Antibody Fv design against an Oscillibacter DUF6514 protein

This site on a DUF6514 family protein from uncultured Oscillibacter sp. mixes positive charge with nonpolar surface. Its helices carry arginines among leucines and a tryptophan, and the adjoining strands are similarly mixed, so a binder must cover hydrophobic groups without leaving buried charges unpaired.

Target sequence: MRRCLMGTARCKAQTVCYYLLVEELESGTEAYGVSVECGGEREARRRLTVSGRSVLGLIRRLIQGGVTPVALGDVVEDWLLR

Starting Fv: VH: QVQLVESGPALVKPTQTLTLTCSFSGFSLSTIGMGDSWIRQPPGKALEWLALILFIDSKLYSSSLKTRLTISKDTSKSQVVLTMTNMDPVDTATYYCAREVLLEGSDNLYPDLWGRGTLVTVSS VL: QPVLTQPPSASGTPGQRVTISCSGSSSNIGRLEVSWYQQVPGTAPKLLIYGKGSRPSGVPDRFSGSKSATSASLAISGLQSEDEADYYCAADGTRYTDEIVFGGGTKLTVL

Predicted starting complex, target first:
């Protein structure tokens, strides 16, 4: 599994880091997820989609919203209902 | 100044492998959110998206053509290469390379700049 | 994967407002980002509309896009002779597909 830093945001005095997660499935298809880290806390959602295009849009929303690890689950659930 | 230029034009025989090179300037495929894609257009017909390579070297292919397509990049040369195997007269088209970017106000990448296109003719 | 249906042709006179439709094969076109491209004969396509109706720099505001649950529309107000071109809608990949799917195109004639 590869992890790529996509950007950062500020949450008060802390830096929030946003990562793209890339996994190759047995079929050879790549699946994409996201990870958010802030001050030793981290959350991840793996294998959200096989669409590299749409996951980049999700990550930009996370960065622009300054989404923290504790909020990641709710934001991803809302994104999945779209 | 951003430019993309496709190699060619090309004349190929049925069953041969087509190789197209997109040479670009004014942007880098190492930039976060950047991609390069190929789209073709048979004479008088609609556009058909073929493949995309992203800055993270992820490769995406048209599901109907994926067994025939390979896309790669050479960042040191500012080039993207597409190969398409087993060419057939129905593959005769203008082939475009395009930059895809994650544009402000959207959730996706879009081909915002296109090369001039190159004609590929497959003899019958 | 959606099939995007456009009328094969449209026409108008200079100064008129013209609308080009794009219908999806499913009622879920409203969940997709729809983009629009202009292709003047003999030239490469040009991105006109993307996202939720945004225009790239250099595209005049007389081009506008709208979308409902079942269709998308490109509107051209103040029609000019240089607007004579082919127009394509496209649905972009979401978390379910990673392809751009283009409509069949609409040839706009300015009378």
């Amino acid at each position: 599994m590869r992890r790529c830093l996509m950007g950062t945001a500020r949450c008060k005095a802390q830096t929030v880091c946003y990562y793209l997660l890339v996994e190759e499935l047995e079929s050879g298809t790549e699946a994409y997820g996201v990870s958010v880290e802030c001050g030793g806390e981290r959350e991840a959602r793996r294998r959200l989609t096989v669409s590299g295009r749409s996951v980049l849009g999700l990550i930009r929303r996370l960065i622009q919203g300054g989404v923290t690890p504790v909020a990641l689950g709710d934001v991803v659930e809302d994104w999945l209902l779209r | 100044q951003v430019q993309l230029v496709e190699s060619g034009p090309a004349l190929v025989k049925p069953t041969q492998t087509l190789t197209l090179t997109c040479s670009f300037s004014g942007f880098s495929l190492s930039t976060i959110g950047m991609g390069d894609s190929w789209i073709r257009q048979p004479p008088g017909k609609a556009l058909e998206w073929l493949a995309l390579i992203l800055f993270i070297d992820s490769k995406l292919y048209s599901s109907s053509l994926k067994t025939r397509l390979t896309i790669s990049k050479d960042t040191s040369k500012s080039q993207v290469v597409l190969t398409m195997t087993n060419m057939d007269p129905v593959d005769t088209a203008t082939y475009y390379c395009a930059r895809e970017v994650l544009l402000e106000g959207s959730d996706n990448l879009y081909p915002d700049l296109w090369g001039r296109g190159t004609l590929v003719t497959v003899s019958s | 994967q959606p099939v995007l249906t456009q009328p094969p042709s449209a026409s108008g006179t200079p100064g008129q407002r013209v609308t080009i439709s794009c219908s999806g094969s499913s009622s879920n076109i409203g969940r997709l980002e729809v983009s629009w491209y202009q292709q003047v004969p003999g030239t490469a396509p040009k991105l006109l509309i993307y996202g939720k109706g945004s225009r790239p720099s250099g595209v005049p505001d007389r081009f506008s896009g709208s979308k409902s649950a079942t269709s998308a529309s490109l509107a051209i107000s103040g029609l000019q002779s240089e607007d004579e071109a082919d127009y394509y809608c496209a649905a972009d990949g979401t978390r379910y597909t990673d392809e751009i799917v283009f409509g069949g195109g609409t040839k706009l004639t300015v009378l």

All structures here, and every gain, loss or neutral result, are computed rather than measured. Binder residues carry HC or LC for the heavy or light chain, and unprefixed residues belong to the target. Numbering runs sequentially along each chain and follows no antibody scheme.

Initially, CDR-H2 covers the strands, CDR-H3 lies along the helix bearing R53 and R60, and CDR-L3 reaches from that helix toward W79 and L80. Each mutant is made from and compared with the parent, the best design so far.

1. HC L103P, in CDR-H3, ranks about the same, and the parent stays. This position hydrogen-bonds to R60 through its backbone, as proline still does, so the leucine side chain appears dispensable.

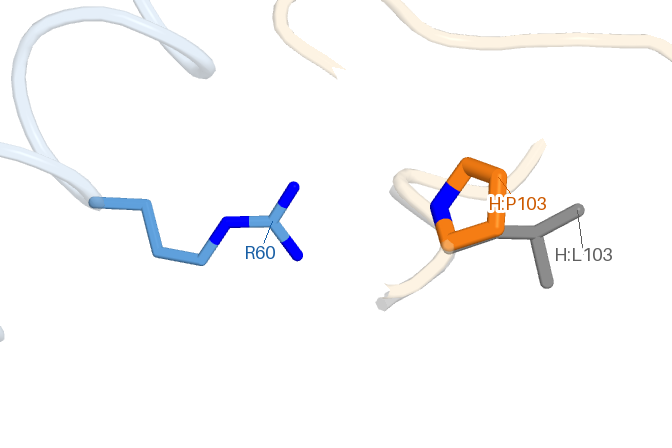
HC L103P beside R60, with the old side chain gray, the new one orange and the target blue. Here and below, any dashes link polar atoms that lie close in one sampled model; a bond that most other predictions lack is treated as absent in the text.

2. With HC L60H, in CDR-H2, predicted affinity rises, and the mutant becomes the parent. Leucine only grazes G52, whereas histidine rests against Y32 and hydrogen-bonds to it. A polar ring suits tyrosine's ring and hydroxyl, which probably outweighs the lost contact between framework HC W49 and R53.

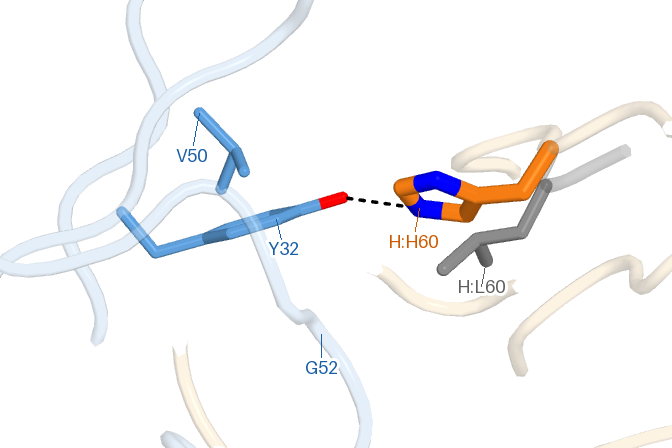
HC L60H with target Y32, V50 and G52.

3. HC S37R, in CDR-H1, ranks far worse and is dropped. A small serine at the edge of R53 gives way to a bulky positive charge beside it. Although LC D92 gains a salt bridge to R53, binder backbone hydrogen bonds to R2, T49 and R53 disappear. Repulsion and crowding are the likely causes.

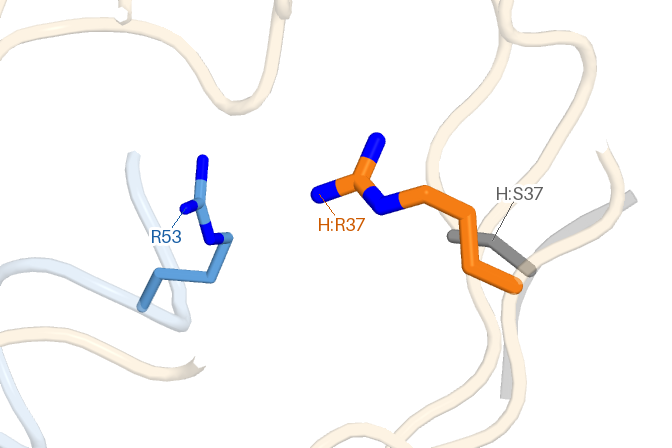
HC S37R next to target R53.

4. Computed binding goes up with HC S106A, in CDR-H3, and the edit is carried forward. Both residues hydrogen-bond to R60 through the backbone, and LC D98 loses its packing against R53, so the contacts do not explain the gain. Alanine may simply suit the loop's conformation better.

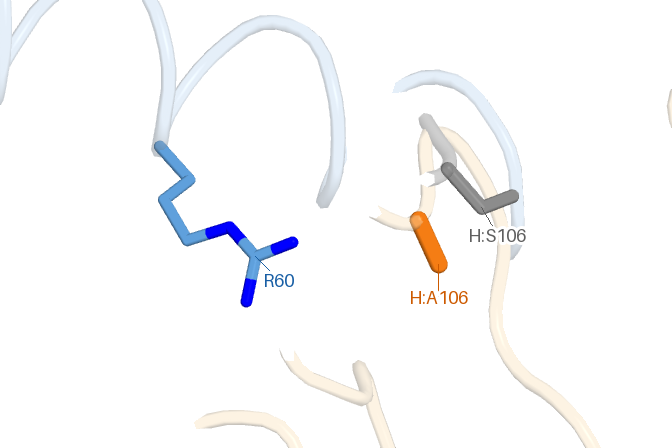
HC S106A beside target R60.

5. HC E100Q, in CDR-H3, is a poorer predicted binder and is not kept. Glutamate forms a salt bridge with R53, while the similarly sized but neutral glutamine hardly engages it. New hydrogen bonds from HC N108 and HC L109 do not compensate, suggesting that the charge itself matters.

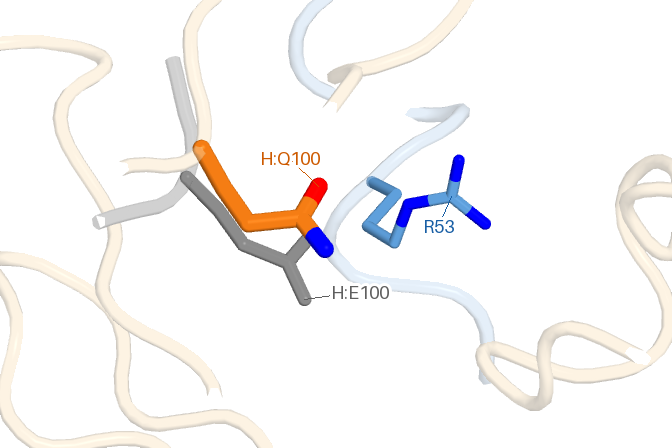
HC E100Q and target R53.

6. LC R95I, in CDR-L3, leaves predicted affinity about level and the parent in place. Isoleucine gives up arginine's hydrogen bonds to the W79 and L80 backbone, along with its packing against L80. It keeps the W79 contact and the backbone bond to T49, and adds a main-chain bond with V50 that may offset the losses.

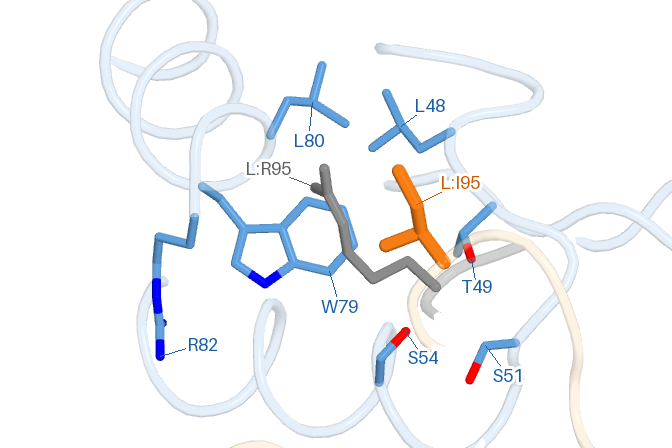
LC R95I among target residues including T49, W79 and L80.

7. The modelled interface deteriorates sharply with HC L109Y, in CDR-H3, which is discarded. Tyrosine lies against R53 and L56 just as leucine does, but HC I56 loses contact with C4 and HC S58 its hydrogen bond to R2. The larger ring may fit poorly against the helix and shift CDR-H2 on the strands.

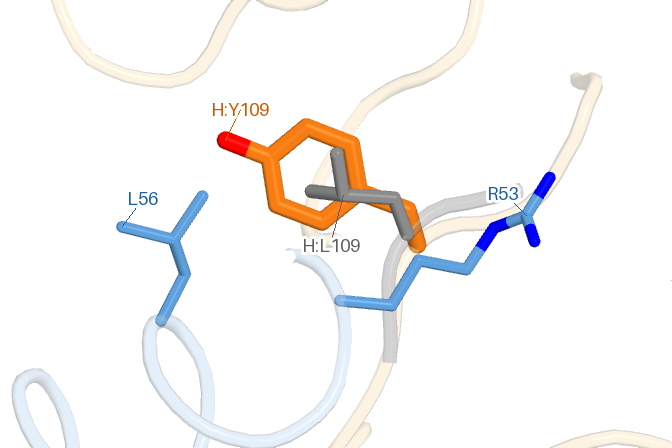
HC L109Y with target R53 and L56.

8. LC R95H ranks alongside the parent and is not adopted. Like isoleucine, histidine retains the backbone bond to T49 and the packing against W79 while losing arginine's other contacts. LC K52 also comes near the like-charged R82. The long reach of arginine seems unnecessary here.

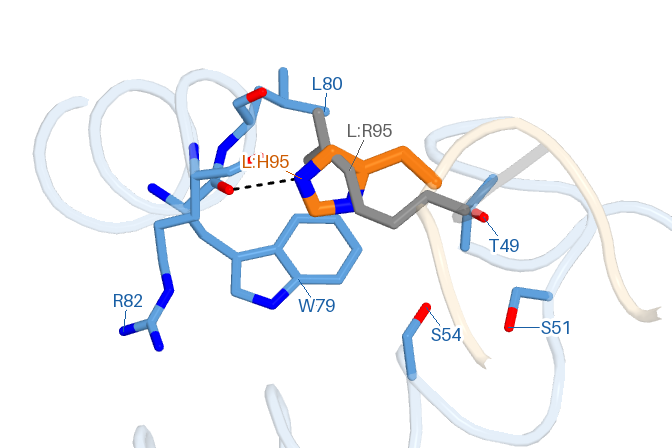
LC R95H near target T49, W79, L80 and R82.

9. Predicted affinity falls with HC I56P, in CDR-H2, so isoleucine stays. Proline still covers C4 and L20, but the backbone hydrogen bond to R2 goes, as do the HC S58 bond to R2 and the HC F55 contact with L56. Its rigid ring probably distorts the loop.

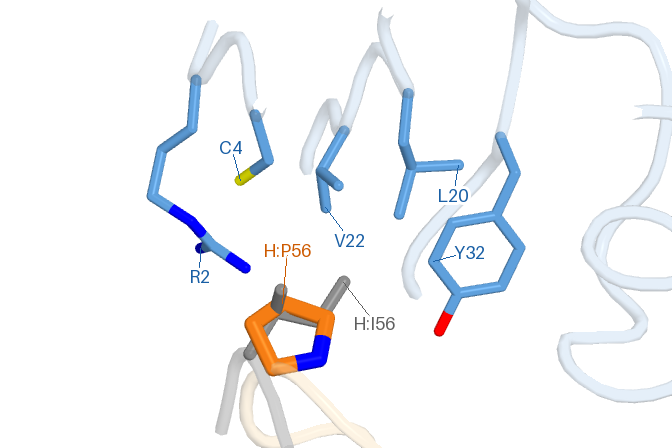
HC I56P facing target R2, C4, L20, V22 and Y32.

10. LC T94G, in CDR-L3, is a better predicted binder and takes over as parent. Threonine has no consistent contact with the target, whereas the glycine backbone hydrogen-bonds to S51. HC N108 and LC D98 also settle against R53, though HC S58 loses its bond to R2. Glycine's flexibility plausibly lets the loop approach more closely.

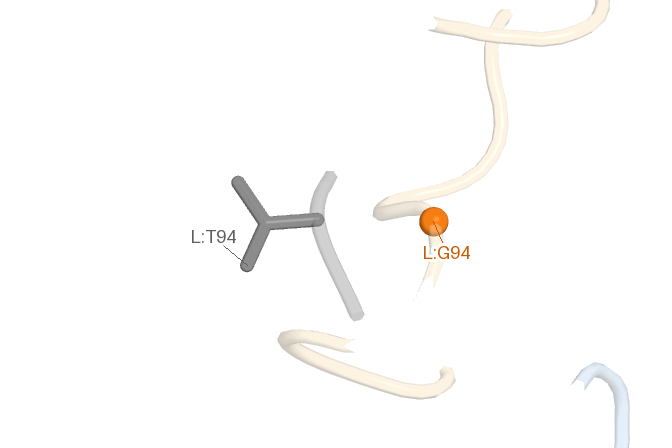
LC T94G, with no target residue near enough to be drawn.

11. LC I100L, also in CDR-L3, ranks worse and is set aside. Isoleucine presses against R53, but its isomer only brushes it, and HC I56 loses contact with L20. With size and hydrophobicity nearly unchanged, the position of the branch appears to matter.

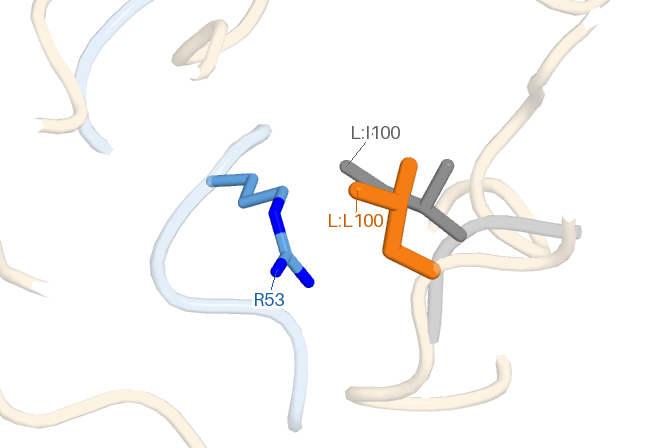
LC I100L beside target R53.

12. Computed binding holds steady with HC N108A, in CDR-H3, and the parent is retained. Alanine still touches R53 but loses asparagine's packing and hydrogen bond at S54. Hydrogen bonds gained elsewhere, including one from the LC G94 backbone to S54, may make up the difference.

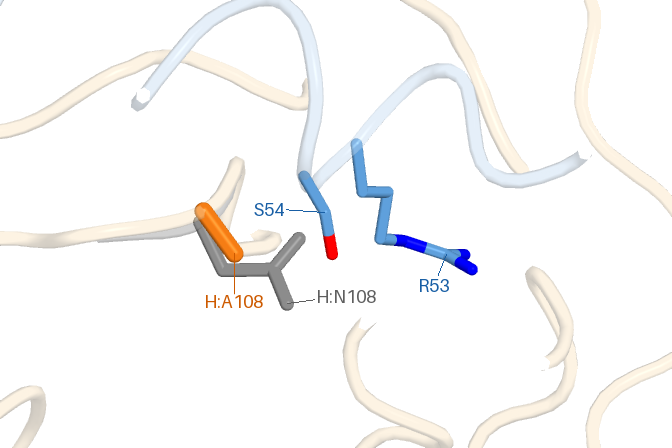
HC N108A with target R53 and S54.

13. With LC I100E, computed binding goes down, and the edit is dropped. Despite its opposite charge, glutamate forms no salt bridge with R53 and scarcely contacts it, while LC D98 loses its hold on S51 and G52. Together with the leucine result, this points to a need for isoleucine's close fit.

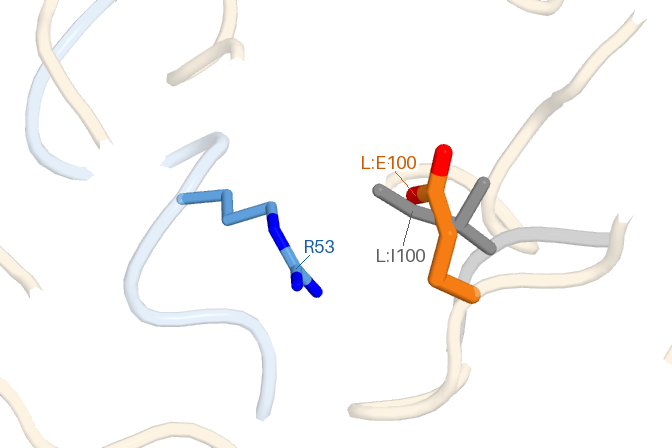
LC I100E and target R53.

14. HC L102Q, in CDR-H3, gives a poorer predicted binder and is not carried forward. Leucine lies across G57 and R60. Glutamine keeps the R60 contacts but trades G57 for L56, hydrogen-bonding to its backbone, and HC S58 no longer packs against Y32. A nonpolar side chain probably suits the flat helix surface at G57 better than an amide that must shed water.

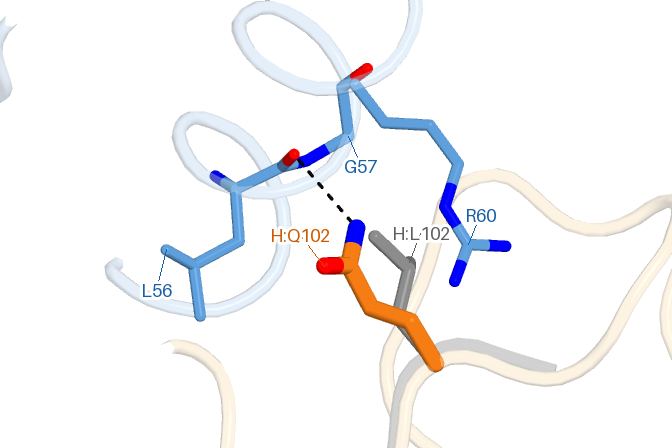
HC L102Q over target L56, G57 and R60.

15. Predicted affinity is little changed by LC D98E, in CDR-L3, so aspartate remains. Glutamate reproduces the salt bridge to R53, the packing, and the hydrogen bonds to S51, G52 and R53. The site apparently accommodates an acid of either length.

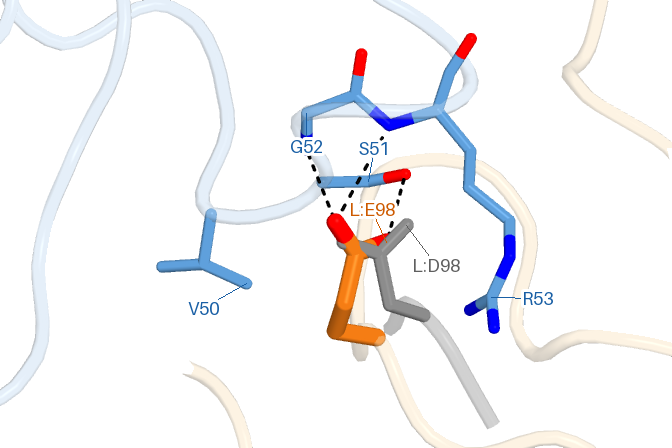
LC D98E with target V50, S51, G52 and R53.

16. The modelled interface deteriorates with HC L52V, in CDR-H2, and leucine is kept. Both residues touch R53 and no other contact changes, so the cause is unclear. The shorter valine may fill the space beside the arginine less completely.

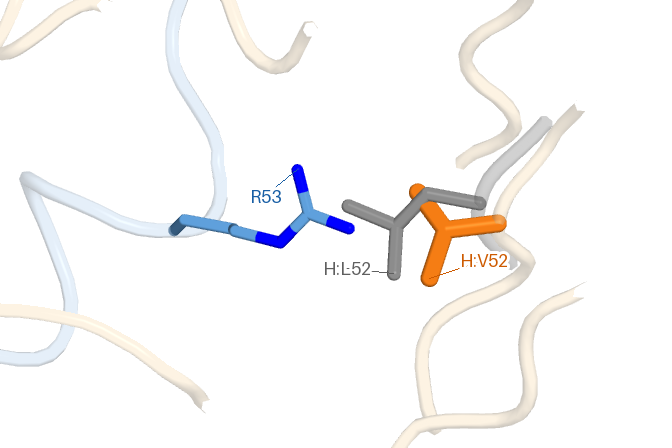
HC L52V next to target R53.

17. LC T97S, in CDR-L3, ranks about level with the parent and does not replace it. Threonine only skims S51, and serine is similarly marginal at V50 and S51, so the lost methyl group seems to contribute little.

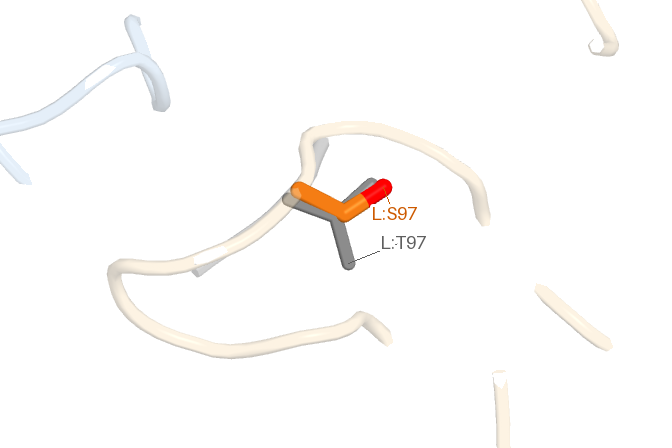
LC T97S, with no target residue close enough to be shown.

The best design overall combines HC L60H/S106A with LC T94G. It ranks far better than the start, and its interface is predicted with confidence.

Final Fv: VH: QVQLVESGPALVKPTQTLTLTCSFSGFSLSTIGMGDSWIRQPPGKALEWLALILFIDSKHYSSSLKTRLTISKDTSKSQVVLTMTNMDPVDTATYYCAREVLLEGADNLYPDLWGRGTLVTVSS VL: QPVLTQPPSASGTPGQRVTISCSGSSSNIGRLEVSWYQQVPGTAPKLLIYGKGSRPSGVPDRFSGSKSATSASLAISGLQSEDEADYYCAADGGRYTDEIVFGGGTKLTVL

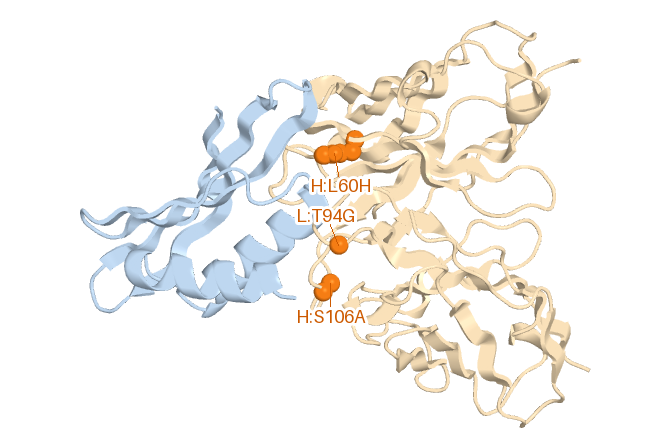
The final complex, with the target pale blue, the binder pale orange and the side chains that differ from the start as orange spheres.

Above all, the predictions favor a close-fitting, partly acidic pocket around R53. HC E100 and an aspartate or glutamate at LC 98 supply the charge, HC L52, HC L109 and LC I100 form nonpolar walls, and the small HC S37 adds a hydrogen bond. Further along the helix, they favor leucine at HC 102 over G57, alanine at HC 106, and backbone hydrogen bonds to R60. On the strands, the preferred residues are histidine at HC 60 against Y32 and isoleucine at HC 56 over C4 and L20. Near S51, glycine is preferred at LC 94. HC 103, HC 108, LC 95 and LC 97 tolerate the substitutions tried.

The changes most to avoid are a bulky positive charge at HC 37 and a large ring at HC 109. The predictions also disfavor neutralizing HC E100, shortening HC L52, reshaping or charging LC I100, making HC L102 polar, and placing proline at HC 56.